# Minibinder replacements against a YCII-related domain-containing protein

A phenylalanine on a target helix stands out at this site, with side chains from two binder helices gathered around its ring. The target is a YCII-related domain-containing protein from a Thermoleophilia bacterium, possibly a single domain of it, and the binder is a 75-residue minibinder. All structures and binding outcomes here are computed, not measured.

Target sequence: MPTYIREIAMEPGDEQRLAVRPEHREYVADLFAQGRIRMSGPLQGDAGAVLVYEAPSEAEARELVARDPYTREGVVREVSLREWVVVVPPADPAT

Starting binder: SREELLARVEAMAAELRAPGLGDPEFFEMTAPFIVAGYFRLGREEEAREIVDMLPPDSEEYQSLLAYLERLEAAR

Predicted structure:
């Protein structure tokens, strides 16, 4: 299963984003429980975040991004989304 | 895999139960992952126990309880 690494930029203390954050956290938790997010967390100072998706293609990774409440409400800026070859520890190829 | 998911969820839950943890923001960031993971594994009582670590009159309790209830309804 390909791995996609996403970085977003966030404004620390942005009231609109903080209002959406509980829904975002639930969405990411759902994806984690489904095995669609390998890891996730904010960057230092709450100025951004990294999300690591497991998806069969970039198009499917983009669908996961599009369903994120942060994307739907327009409260974050995407810095990048790239396929990532995970060497250590290797990604699980089965699920 | 289910085994890998369980191991990750148990590790996060152990971090929350560690003596002297006083960082409510860490709890808020991690609790939804633990709840969703336990629920997916059919471990609904353990998911409830995480919710019940919060004071029942807190906004955080109500938010996490509402999340658990949404998971139950979507099943």
């Amino acid at each position: 299963m390909p791995t996609y690494i996403r970085e977003i930029a966030m404004e620390p203390g942005d009231e609109q984003r903080l209002a959406v954050r509980p829904e975002h956290r639930e969405y990411v938790a759902d994806l984690f429980a489904q095995g669609r997010i390998r890891m996730s967390g904010p960057l230092q100072g709450d100025a951004g975040a990294v999300l690591v998706y497991e998806a069969p293609s970039e198009a499917e990774a983009r669908e996961l991004v599009a369903r994120d409440p942060y994307t739907r409400e327009g409260v974050v800026r995407e810095v990048s989304l790239r396929e990532w070859v995970v060497v250590v520890p290797p990604a699980d190829p089965a699920t | 895999s289910r085994e890998e998911l369980l191991a990750r969820v148990e590790a996060m839950a152990a971090e929350l139960r560690a003596p002297g943890l006083g960082d409510p923001e860490f709890f808020e960031m991690t609790a939804p992952f633990i709840v969703a993971g336990y629920f997916r594994l059919g471990r609904e009582e353990e998911a409830r126990e995480i919710v019940d670590m919060l004071p029942p009159d807190s906004e955080e309790y109500q938010s996490l309880l509402a999340y658990l209830e949404r998971l139950e309804a979507a099943r």

Each candidate makes its replacements in the current lead, which at first is the starting binder.

## Around target F32 and its helix

The first candidate carries R8V and Y67M. Binder R8 rests on target F32 and hydrogen-bonds to the backbone of target R38, while binder Y67 lies against target E26 and hydrogen-bonds to target D30. Set against the current lead, the candidate's predicted binding is far inferior. No reliable pose emerges. Neither new side chain can keep those hydrogen bonds, a plausible cost that cannot be assigned to either alone.

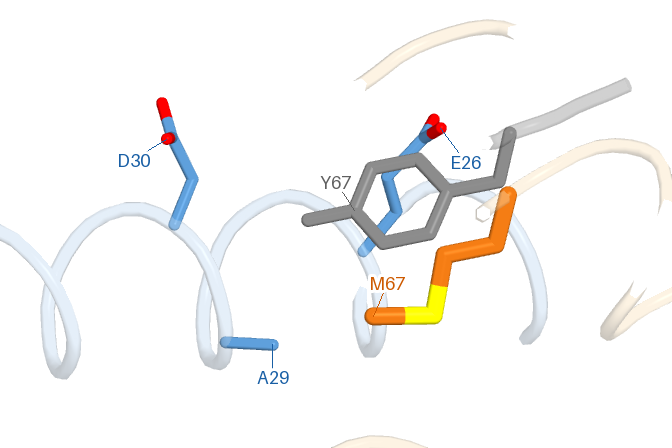
Y67M beside target E26, A29 and D30, with the old side chain gray, the new one orange and target residues blue. Only one of the repeated predictions is pictured each time, with dashes for its possible hydrogen bonds; the text counts only contacts that most of the models share.

V9A and M12L alter two residues of binder helix 1 that both touch target F32. When they are introduced, predicted binding is greatly weakened. The binder cannot be placed with confidence, perhaps because the shorter side chains leave the ring poorly covered.

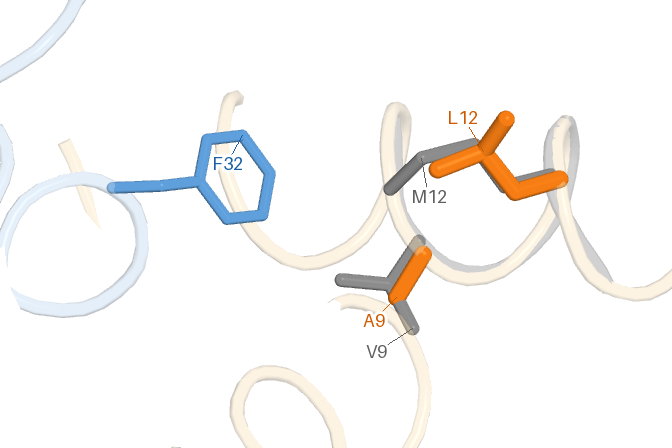
M12L and V9A near target F32, overlaid on the earlier pose.

## The flanks of the site

E4K and E28K reverse two charges. Binder E4 has no consistent target contact, and binder E28 only grazes target R25. This candidate should bind far less tightly than the current lead. Its placement is uncertain, and the old contacts explain little, though lysine near target R25 could be repelled.

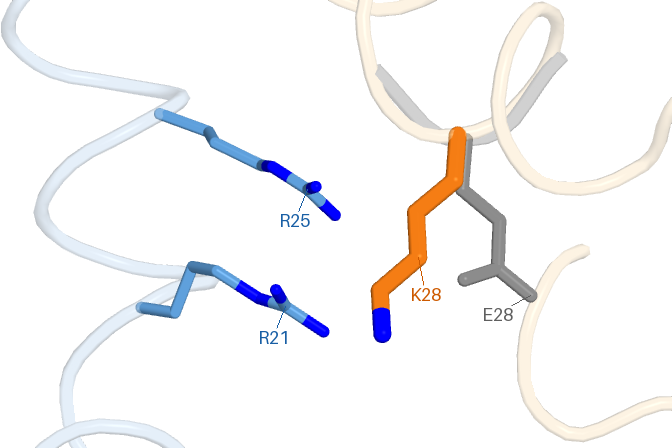
E28K near target R21 and R25, overlaid on the earlier pose.

M29R replaces a helix 2 methionine that leans on target P42. Compared with the current lead, its modelled binding is much poorer. No dependable complex forms, possibly because arginine brings a positive charge close to target R25.

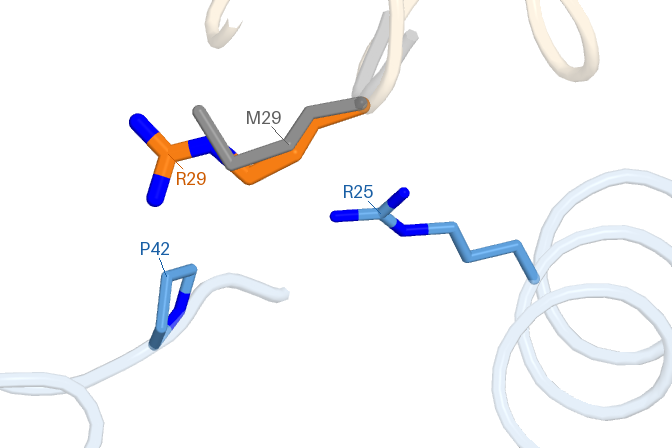
M29R near target R25 and P42, overlaid on the earlier pose.

## The hydrophobic patch and its neighbours

L5V shortens a leucine that sits against target F32 and A33. With this replacement, predicted binding falls sharply. The pose is unresolved; valine may not reach the patch, and its beta branch suits a helix less well.

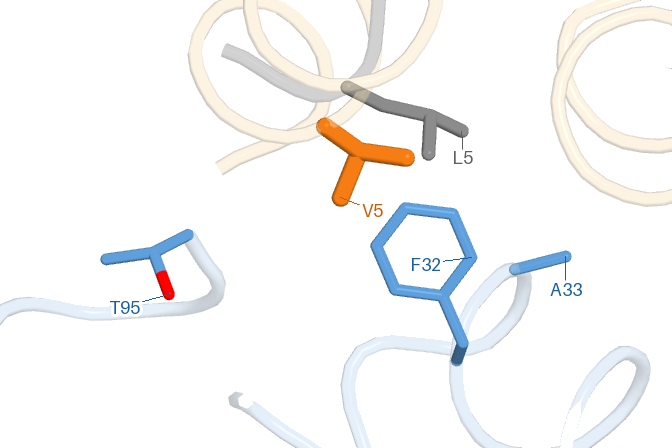
L5V with target F32, A33 and T95.

F33L replaces the binder phenylalanine that covers target V28, A29 and F32. The candidate should bind far more tightly, and it becomes the current lead. Leucine touches the same target residues, so the gain probably comes from fit: a smaller aliphatic side chain may settle against this helix more easily than a rigid ring.

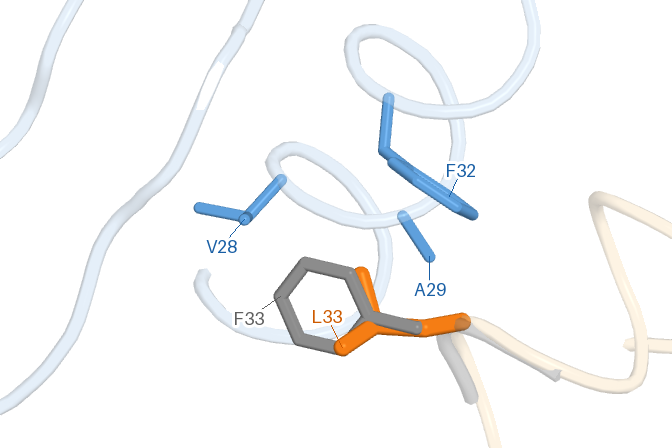
F33L with target V28, A29 and F32.

R8Y comes with Y67L. Binder R8 now touches target P93 as well as F32 and the R38 backbone. Binder Y67 lies across target E26, A29 and D30, hydrogen-bonding to D30 and the E26 backbone. Against the current lead, computed binding is far inferior. There is no trustworthy pose. Leucine lacks the hydroxyl and ring of tyrosine, and an aromatic may fit poorly at binder position 8; either could be responsible.

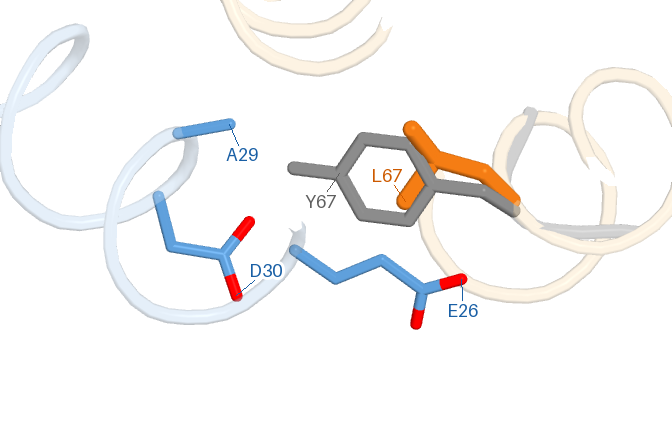
Y67L near target E26, A29 and D30, overlaid on the earlier pose.

L5W and R8W replace two binder residues that meet target F32, the arginine also reaching target P93 and the R38 backbone. When both are introduced, modelled binding is severely weakened. The binder finds no settled position, and the paired indoles may be too bulky for the space around target F32.

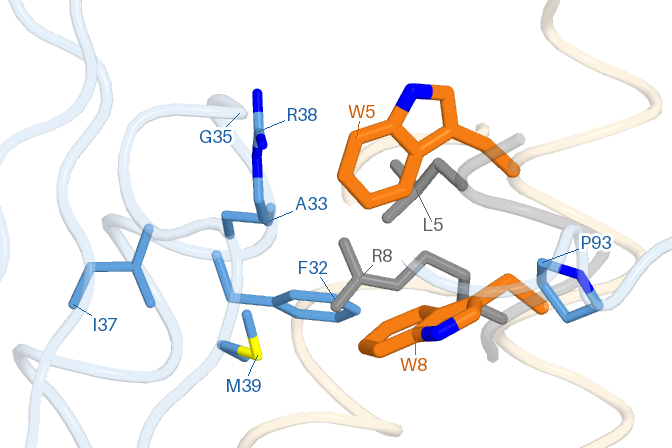
R8W and L5W near target F32, A33, R38 and P93, overlaid on the earlier pose.

## Along the target helix and away from it

R40Q and S63R act at opposite ends of the target helix. Binder R40 touches target A33 and Q34 and hydrogen-bonds to the A33 backbone, while binder S63 just brushes target E26. The candidate should bind more tightly, and it takes over as the current lead. Binder Q40 keeps only the packing against target A33, and binder R63 reaches target P22. The new contact may outweigh the lost ones, but neither replacement is tested alone.

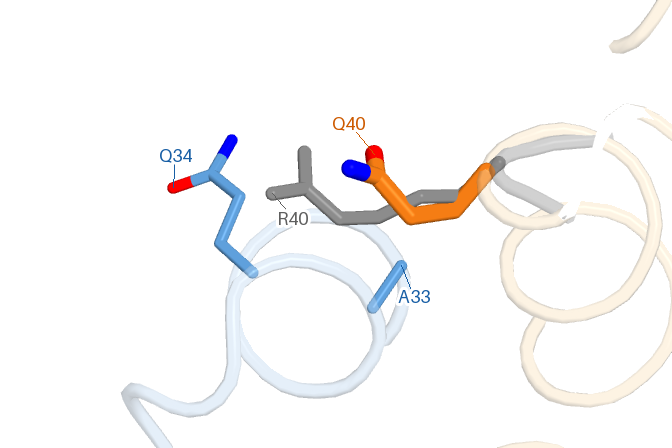
R40Q with target A33 and Q34.

M12I and Y67N change the methionine against target F32 and the tyrosine spanning target E26, A29 and D30. Beside the current lead, this candidate's predicted binding is much worse. No clear pose results. Asparagine may be too short to stand in for tyrosine, and branched isoleucine may follow the target ring less well than flexible methionine.

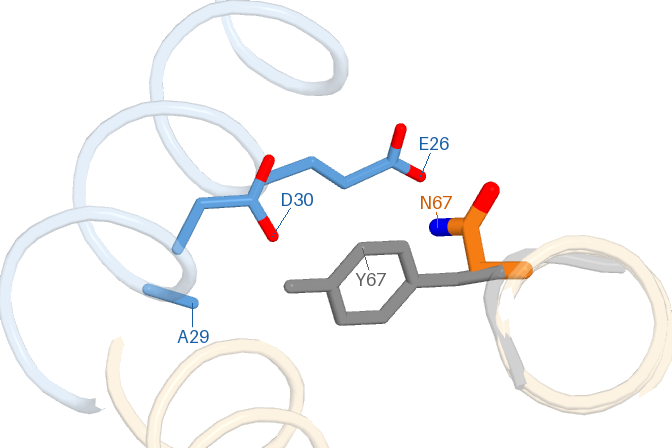
Y67N near target E26, A29 and D30, overlaid on the earlier pose.

P19A in helix 1 and E72I in helix 4 replace residues with no lasting target contact. When they are introduced, predicted binding improves, and both are carried forward in the current lead. Neither new residue engages the target steadily, so contacts do not explain the gain. An effect on the binder's own fold is possible, since alanine suits helices better than proline.

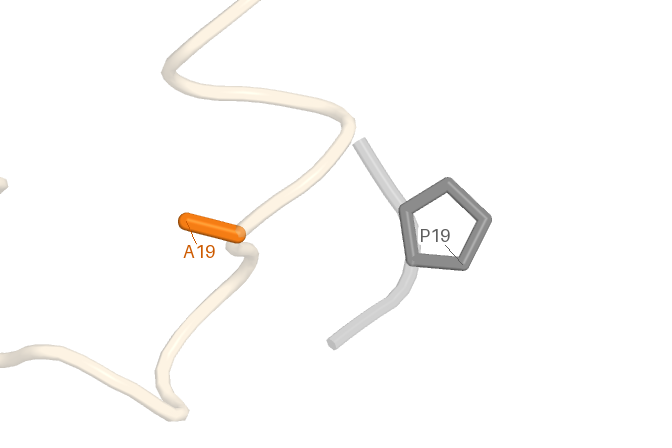
P19A, with the old binder overlaid on the new pose and no target residue near enough to draw.

## The charged patch at target R25, E26 and D30

G37A and R70A replace a glycine that skims target A33 and an arginine that forms a salt bridge with target E26. This candidate should bind far less tightly than the current lead. Its pose is undetermined. Removing the ion pair may be costly, as may adding a methyl group where the two proteins come close.

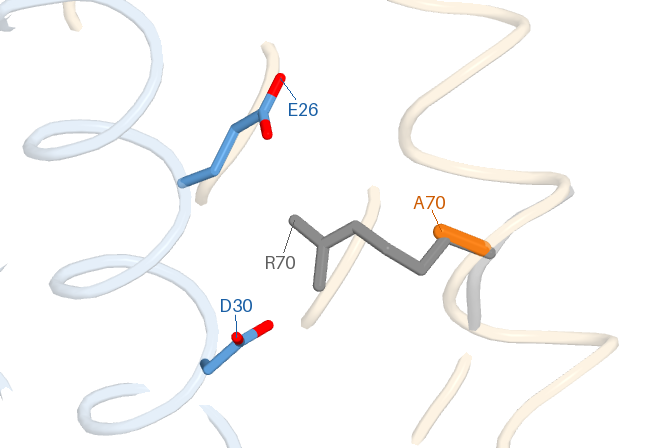
R70A near target E26 and D30, overlaid on the earlier pose.

Y67H changes only the tyrosine that covers target E26, A29 and D30. Set against the current lead, its predicted binding is inferior. Histidine still touches target E26 and hydrogen-bonds to D30, but loses the E26 backbone bond and the packing on A29 and D30. Binder L33 also loses contact with target V28. The smaller ring seems to do only part of the tyrosine's job.

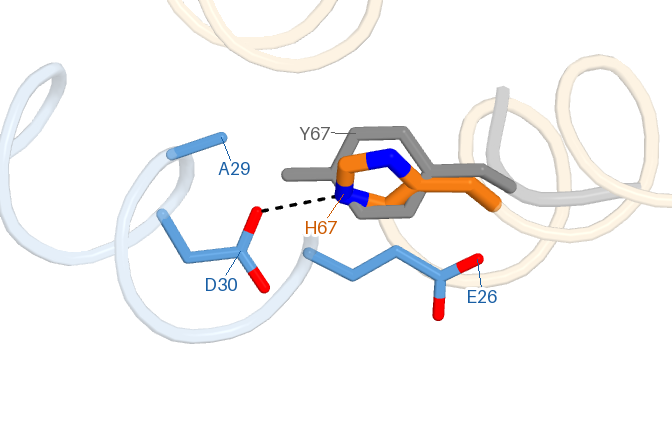
Y67H with target E26, A29 and D30.

E25L and R70F replace salt-bridge partners: binder E25 pairs with target R25, and binder R70 with target E26. With both in place, computed binding is greatly weakened. No credible pose appears. Hydrophobic side chains probably suit this charged surface poorly, though their separate effects are unknown.

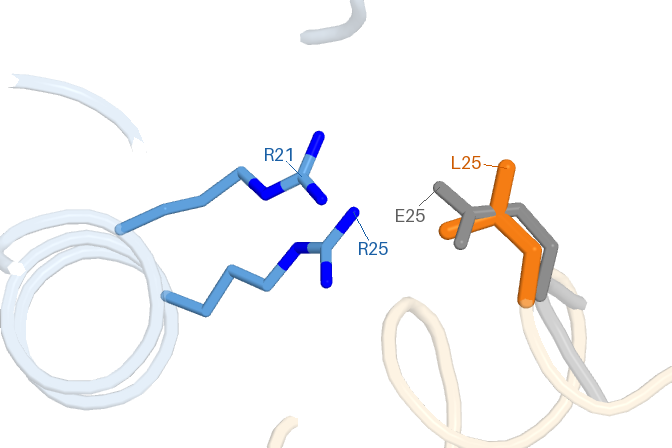
E25L near target R21 and R25, overlaid on the earlier pose.

## The strand contacts at target R38 and P42

M29A trims the methionine resting on target P42. The candidate should bind about as well as the current lead, which stays in place. The alanine only grazes target R25, and the salt bridge from binder E25 to that arginine disappears. Neither this bridge nor the P42 contact looks essential, which suggests that M29R suffers from what arginine adds.

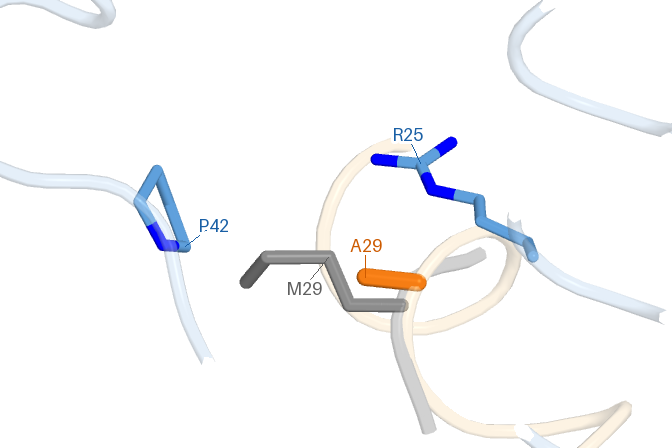
M29A with target R25 and P42.

R8Q and M29Q replace the arginine touching target F32, P93 and the R38 backbone, and the methionine on target P42. Compared with the current lead, predicted binding is essentially indistinguishable, and the pair is not kept. Binder Q8 retains only target F32, binder Q29 brushes target R25, and binder E4 comes near the like-charged target D92. Unless the replacements offset each other, the backbone hydrogen bond appears dispensable, and a flexible side chain reaching target F32 may suffice.

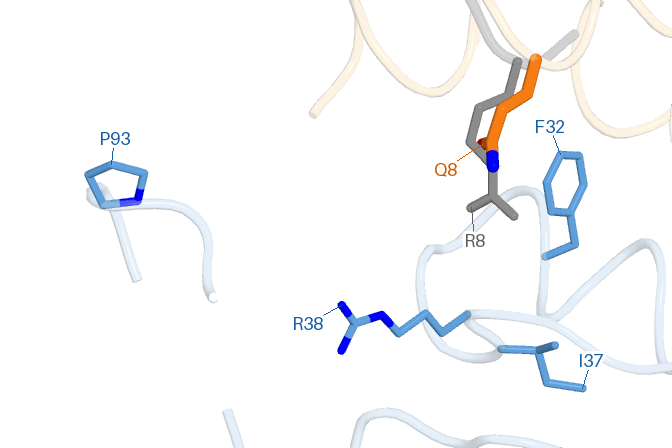
R8Q with target F32, I37, R38 and P93.

## The whole interface

The best design carries P19A, F33L, R40Q, S63R and E72I. It is predicted to bind far better than the starting binder, with a confidently modelled interface.

Final binder: SREELLARVEAMAAELRAAGLGDPEFFEMTAPLIVAGYFQLGREEEAREIVDMLPPDSEEYQRLLAYLERLIAAR

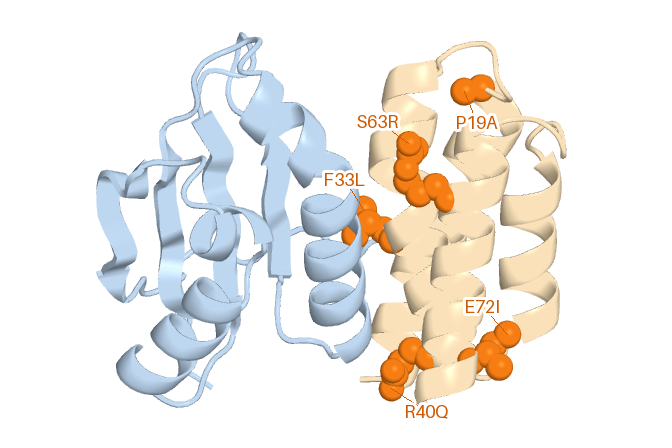
The final complex, with the target pale blue, the binder pale orange and side chains that differ from the start as orange spheres.

The predictions favor closely fitted aliphatic packing on target V28, A29, F32 and A33. Leucine in place of phenylalanine at binder position 33 is the clearest gain, with binder L5, V9 and M12 surrounding target F32. Candidates that shorten these helix 1 residues or put aromatics at positions 5 and 8 fare badly. Binder position 8 appears to accept a long, flexible side chain such as arginine or glutamine.

At target E26 and D30, the predictions favor tyrosine at binder position 67, where it both packs and hydrogen-bonds. They also favor keeping binder R70 and G37, and adopting Q40 with R63 and A19 with I72, although all of this evidence comes from paired replacements. Binder position 29 tolerates methionine, alanine or glutamine, but added positive charge near target R25 appears best avoided.